Student: The target is large ribosomal subunit protein mL49 from Piroplasmida: MILRRPFSTLQRELAKSIQSKIDAIPFHINRTASGNLAVFVKYRHNNNLAYTYVQKVKGNRKILKQELQVLLGNCRIMDTRNAFVIQGNYKNLIVKYLKSIGF

The starting nanobody is: QLQLVESGGGLVQPGGSLRLSCEASGFDFIFALMAWYRQAPGKQRELVAFITPWGNANYADSVKGRFTISRDNAKNTVYLQMNSLRPEDTAIYYCAKKRLLRFFGSDDYWGKGTPVTVSS

Co-folded model of the target and the binder:
Amino acid sequence: MILRRPFSTLQRELAKSIQSKIDAIPFHINRTASGNLAVFVKYRHNNNLAYTYVQKVKGNRKILKQELQVLLGNCRIMDTRNAFVIQGNYKNLIVKYLKSIGF
Amino acid sequence: QLQLVESGGGLVQPGGSLRLSCEASGFDFIFALMAWYRQAPGKQRELVAFITPWGNANYADSVKGRFTISRDNAKNTVYLQMNSLRPEDTAIYYCAKKRLLRFFGSDDYWGKGTPVTVSS
Repeated sequence: MILRRPFSTLQRELAKSIQSKIDAIPFHINRTASGNLAVFVKYRHNNNLAYTYVQKVKGNRKILKQELQVLLGNCRIMDTRNAFVIQGNYKNLIVKYLKSIGF
Repeated sequence: QLQLVESGGGLVQPGGSLRLSCEASGFDFIFALMAWYRQAPGKQRELVAFITPWGNANYADSVKGRFTISRDNAKNTVYLQMNSLRPEDTAIYYCAKKRLLRFFGSDDYWGKGTPVTVSS
């Protein structure tokens, strides 16, 4: 797990919490041919480690990465051009978020 | 309609304990950062504790080790367990939800508060 933000940093962010209208979404997630969001889990190292993949991202990938970092508690997200890769099983949380914003 | 309903406040002796509850409705609780603030007479409202959507708790130095924030996502409820209470903990305690995500959620919201008095 990537290091947590210090308490004083989070206090400053809480003081500056978003008070404006929700911004227009600058990214899009295409669905697979079977109609599912392209979010899935693979296991590596003899099934000892789970990795969550988020594929088919269009538009501003950096902004989606930043949003996922907030959603997942600032965990490390690798951008491999074809997917975001996150160590751990976050499929259900990421799918719920993406559906909640209209995908 | 968005609501935050605090309960569990009251009068308690120094060294005593209280458990505050805040039942939330009208927003997606699992995506919200939940917080407790307090305001003593003549003072500015101050952050006491917060808990992230993923369950990490953070505390002001003045309450660390005595207060515990927790959340129950199935009941849409956040708690503040207050132990070893001192007279300086006397305040109105407010539950708050904070918007963290840029593309989802409603603006910040505060409850009406629940009074806590610590005196002999």

All structures and binding outcomes here are computed, not measured.

Binder Arg99 touches target Ile18, Ile22 and Ser20; Leu101 meets target Glu67, Val70, Leu71 and Tyr97; Phe104 meets target Ser100 and Ile101. What happens with arginine 99 to glycine, leucine 101 to isoleucine and phenylalanine 104 to leucine?

Tutor: Together they are predicted to be strongly deleterious, leaving no reliable pose. Lost packing and a floppier CDR3 loop may both contribute.

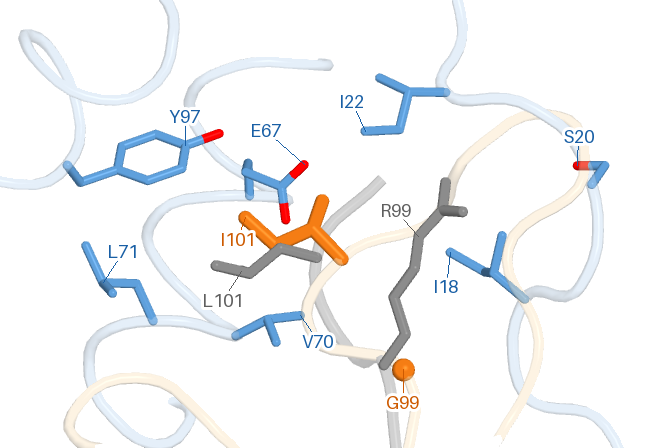
Leucine 101 to isoleucine and arginine 99 to glycine on the earlier pose (old gray, new orange), with target Ile18 and Val70 in blue. Here and below, any dashes link polar atoms that lie close in one sampled model; the description keeps to bonds found in a majority of the models.

Student: And asparagine 58 to valine, against target Phe7?

Tutor: That is predicted to be deleterious. The binder's placement becomes uncertain, so contacts cannot explain why.

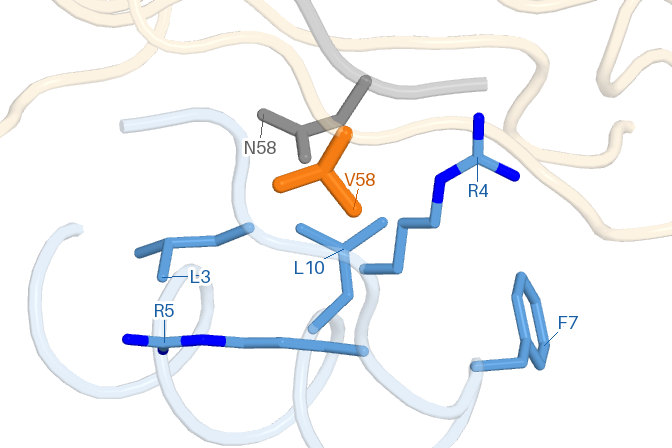
Asparagine 58 to valine, with target Phe7 and Leu10.

Student: What about isoleucine 30 to glutamate, tyrosine 59 to tryptophan and phenylalanine 103 to lysine?

Tutor: Ile30 touches target Lys96, Tyr59 grazes target Phe7, and Phe103 nestles among target Asp23 through Phe27, Ile63 and Glu67. The prediction is strongly deleterious, without a dependable pose. Burying lysine's charge could be costly, but that mutation isn't isolated.

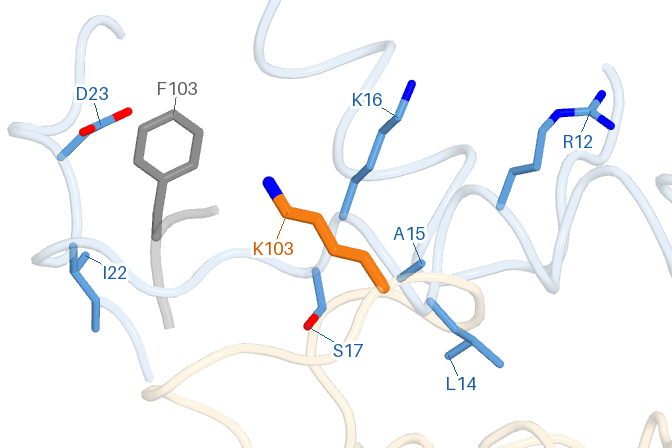
Phenylalanine 103 to lysine on the earlier pose, with target Ile22 and Asp23.

Student: Binder Thr52, in CDR2, has no lasting contact. What does threonine 52 to tyrosine do?

Tutor: It is predicted to be beneficial, giving the best design so far. Tyr52 brushes target Leu10, and binder Arg99 gains a hydrogen bond to target Gln19's backbone. The larger ring may help seat the binder.

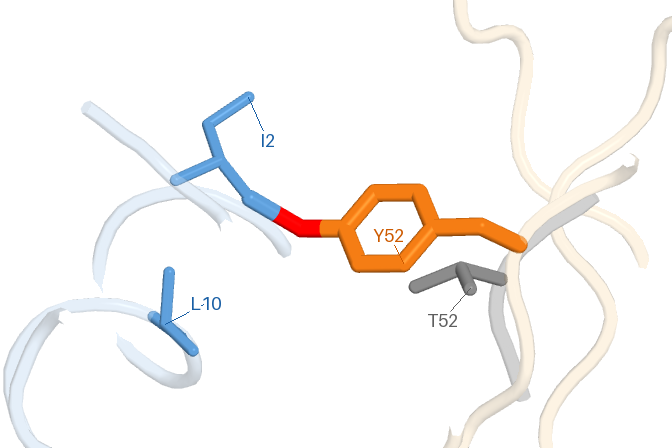
Threonine 52 to tyrosine, with target Ile2 and Leu10.

Student: Keeping Tyr52, how about tyrosine 59 to phenylalanine, beside target Phe7?

Tutor: It is predicted to be neutral and isn't kept. The ring still grazes Phe7, suggesting the hydroxyl matters little.

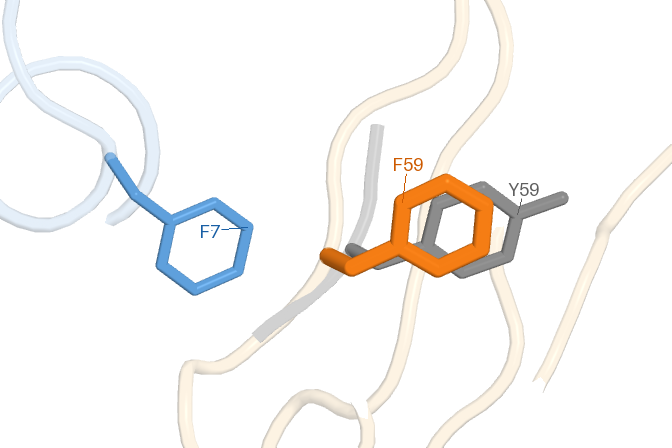
Tyrosine 59 to phenylalanine, with target Phe7.

Student: And phenylalanine 31 to valine? That CDR1 ring rests on target Leu71, Leu93, Lys96 and Tyr97.

Tutor: The predicted effect is severely deleterious, and no convincing pose emerges. Valine is probably too short to span this largely nonpolar patch.

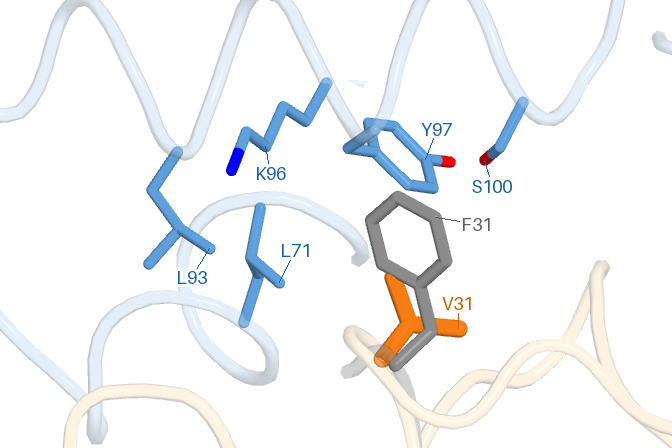
Phenylalanine 31 to valine, with target Leu71, Leu93 and Tyr97.

Student: What of tryptophan 54 to asparagine, lysine 98 to serine and phenylalanine 103 to leucine?

Tutor: Trp54 covers target Leu71 through Gly73, Lys98 hydrogen-bonds to target Leu14's backbone, and Phe103 occupies its pocket. The combination is predicted to be deleterious. Asn54 bonds to target Leu72's backbone, Ser98 touches target Ile18, and Leu103 stays in the pocket. The binder shifts and loses packing against target Phe7, possibly part of the cost.

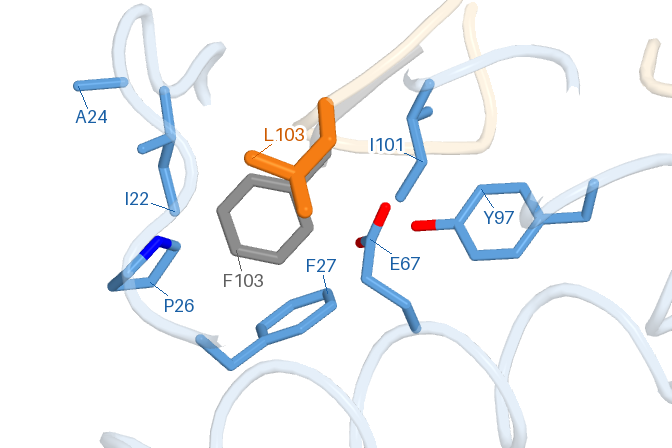
Phenylalanine 103 to leucine, with target Pro26, Phe27 and Glu67.

Student: And phenylalanine 103 to leucine alone?

Tutor: That is predicted to be strongly deleterious, with no trustworthy pose. Leucine may fill the pocket less well than a flat ring, though why the triple mutation suffers less is unclear.

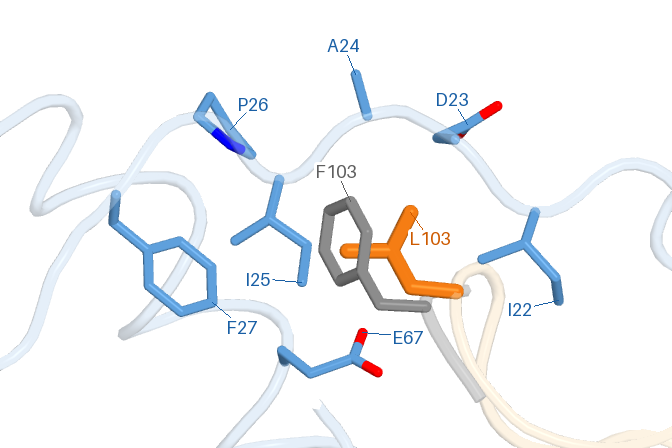
Phenylalanine 103 to leucine on the earlier pose, with target Ile25 and Phe27.

Student: In the same pocket, what about phenylalanine 103 to asparagine?

Tutor: Again the prediction is strongly deleterious and the placement unresolved. A small polar amide probably suits those greasy walls poorly.

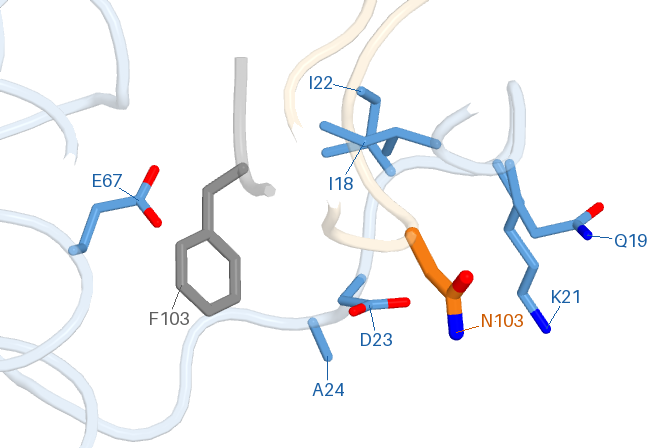
Phenylalanine 103 to asparagine on the earlier pose, with target Ile22 and Glu67.

Student: Binder Gly105 just reaches target Ile22. How does glycine 105 to arginine fare?

Tutor: It is predicted to be neutral, so glycine stays. Arginine also only skims Ile22, suggesting room at this edge, although binder Arg99 loses some contacts.

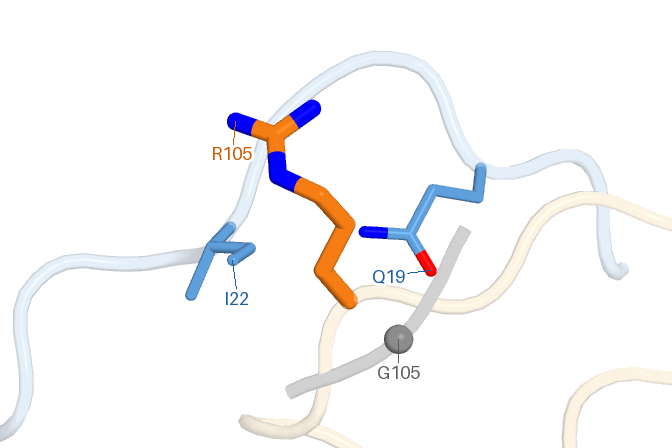
Glycine 105 to arginine, with target Gln19 and Ile22.

Student: And aspartate 107 to tyrosine, against target Ser20?

Tutor: A large deleterious effect is predicted, with no reliable complex. The ring may crowd the target's loop, or the aspartate may support CDR3's shape.

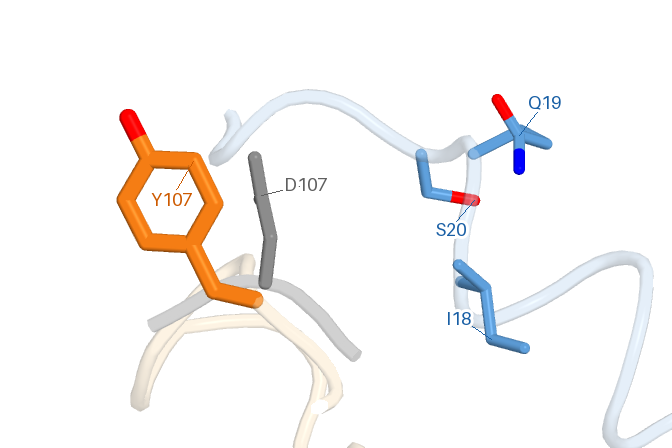
Aspartate 107 to tyrosine, with target Gln19 and Ser20.

Student: What about tryptophan 54 to serine, over target Leu71 through Gly73?

Tutor: This is predicted to be beneficial and becomes the best design so far. Ser54 hydrogen-bonds to the backbones of target Leu71 and Leu72 and touches target Tyr90, while binder Tyr52 reaches target Val70. A small residue probably lets the two backbones approach.

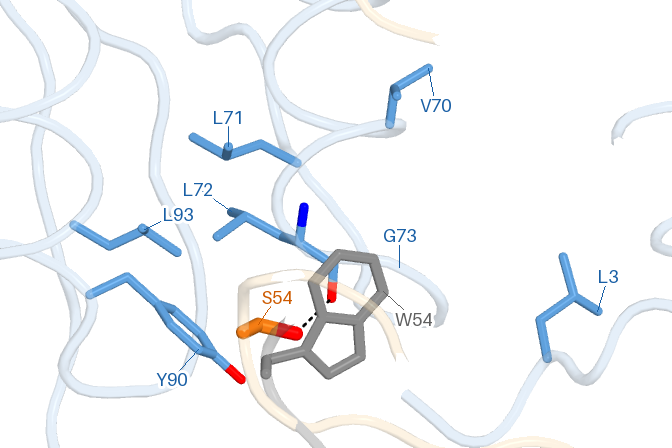
Tryptophan 54 to serine, with target Leu71, Leu72 and Tyr90.

Student: With Ser54 in place, what does lysine 98 to tyrosine do? The lysine lies against target Leu14 and bonds to its backbone.

Tutor: It is predicted to be strongly deleterious. Tyr98 contacts target Leu14 and Ile18, but the hydrogen bond disappears, as does some packing against target Phe7 and Val70. Those losses may outweigh the gains.

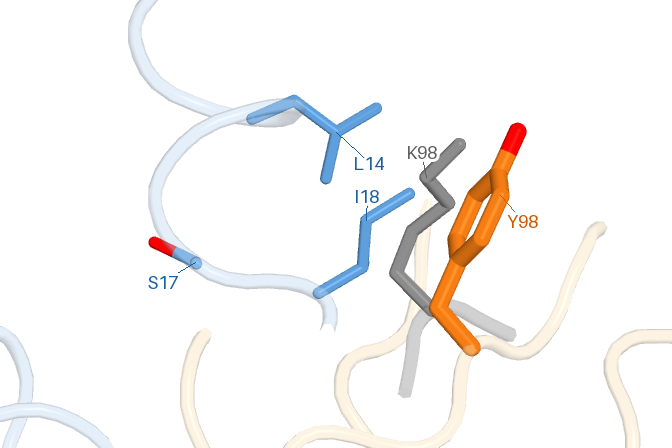
Lysine 98 to tyrosine, with target Leu14 and Ile18.

Student: Suppose lysine 98 to tyrosine comes with serine 54 to tryptophan and phenylalanine 104 to leucine. Lys98 and Ser54 make those backbone bonds, and Phe104 touches target Ser100 and Ile101.

Tutor: The trio is predicted to be beneficial, making it the best design so far. In a shifted pose, Trp54 covers target Val70 and Gly73, Tyr98 meets target Leu14 and Ile18, and Leu104 adds target Tyr97. Tyr98's value seems to depend on its partners, and no single mutation earns the credit.

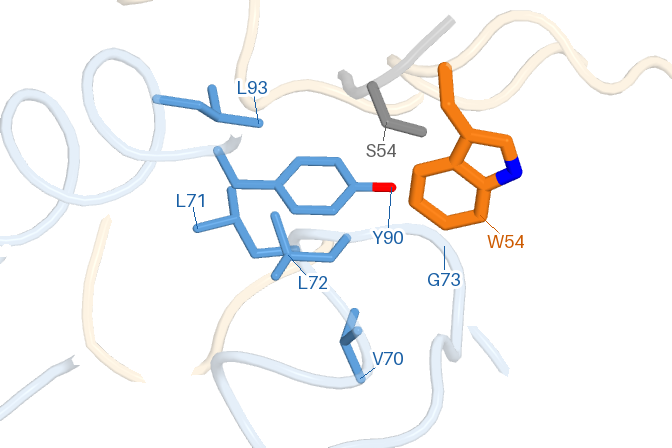
Serine 54 to tryptophan, with target Val70 and Gly73.

Student: Binder Tyr52 now hydrogen-bonds to target Ser17. What about tyrosine 52 to aspartate?

Tutor: The prediction is severely deleterious, with no settled pose. Aspartate probably lacks the reach to keep that bond and the ring's packing.

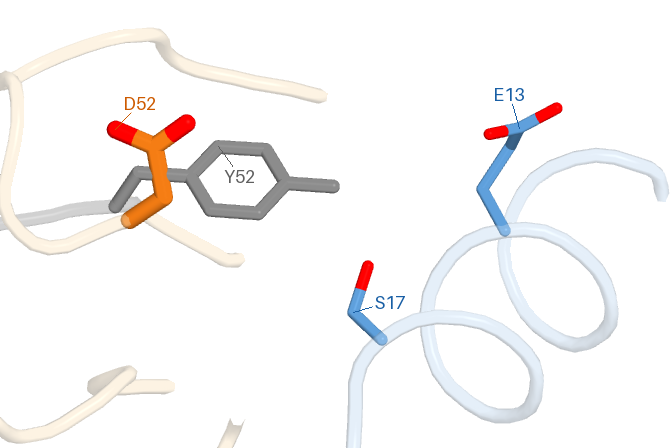
Tyrosine 52 to aspartate on the earlier pose, with target Glu13 and Ser17.

Student: And leucine 33 to histidine, tyrosine 98 to leucine and arginine 99 to threonine?

Tutor: Leu33 and Tyr98 share target Leu14, while Arg99 holds target Gln19 and Lys21. The set is predicted to be strongly deleterious. The binder sits differently, with His33 and Thr99 making only glancing contacts and Leu98 none that persist. Losing the hold around target Leu14 and Gln19 is a plausible cause.

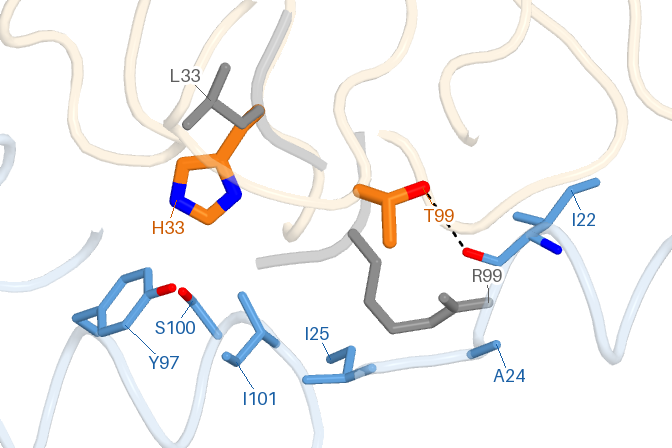
Arginine 99 to threonine and leucine 33 to histidine, with the old binder on the new pose and target Ile25, Tyr97 and Ile101.

Student: What about leucine 33 to isoleucine, phenylalanine 103 to proline and leucine 104 to serine? Their target partners include Leu14, Phe27 and Tyr97, respectively.

Tutor: These are predicted to be highly deleterious together, yielding no credible pose. CDR3 loses hydrophobic bulk and proline may distort it, though the effects can't be separated.

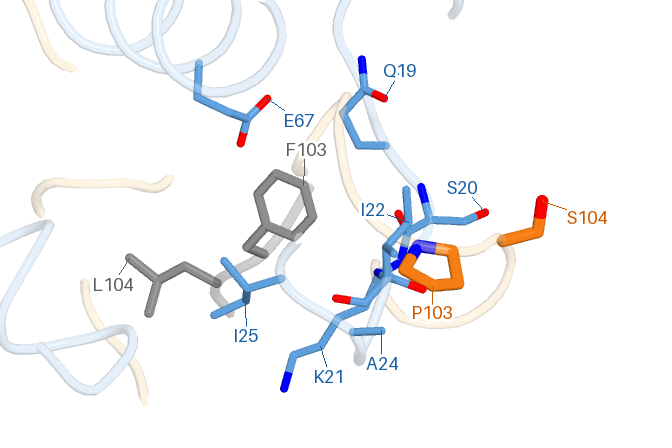
Phenylalanine 103 to proline and leucine 104 to serine on the earlier pose, with target Ile22 and Ile25.

Student: Binder Asp28 forms a salt bridge with target Lys96. How does aspartate 28 to glutamate compare?

Tutor: It is predicted to be neutral and isn't adopted. The bridge persists, so either acid seems to serve.

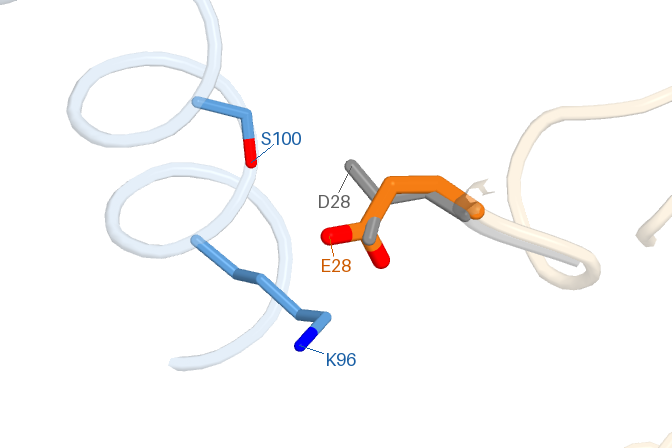
Aspartate 28 to glutamate, with target Lys96 and Ser100.

Student: Which design is best overall?

Tutor: The one carrying threonine 52 to tyrosine, lysine 98 to tyrosine and phenylalanine 104 to leucine, predicted to bind far better than the start: QLQLVESGGGLVQPGGSLRLSCEASGFDFIFALMAWYRQAPGKQRELVAFIYPWGNANYADSVKGRFTISRDNAKNTVYLQMNSLRPEDTAIYYCAKYRLLRFLGSDDYWGKGTPVTVSS

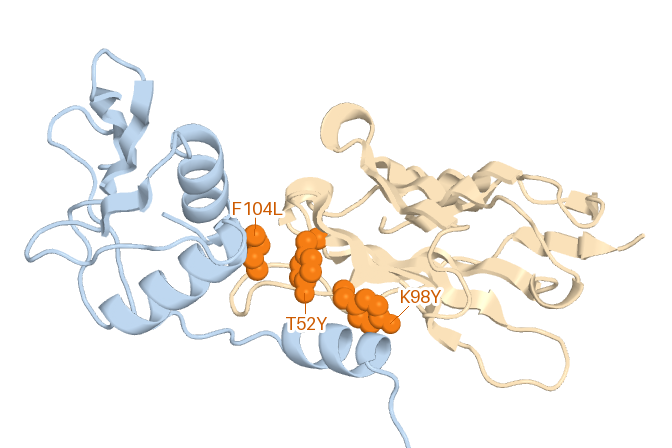
The final complex, with target pale blue, binder pale orange and side chains differing from the start as orange spheres.

Student: What does this target want from a binder?

Tutor: The predictions favor a hydrophobic core: binder Phe31 against target Leu71 and Tyr97, Phe103 in the pocket around target Phe27, and Leu101 and Leu104 beside target Tyr97. Around it, they favor binder Tyr52 reaching target Ser17, Arg99 bonding to the target's loop backbone, and an acid at 28 facing target Lys96. Binder positions 54, 98 and 104 are best chosen together, since serine suits 54 alongside Lys98, while Tyr98 is favored only in the design with Trp54 and Leu104. The predictions disfavor shrinking binder Phe31 or Phe103, and placing aspartate at 52, valine at 58 or tyrosine at 107.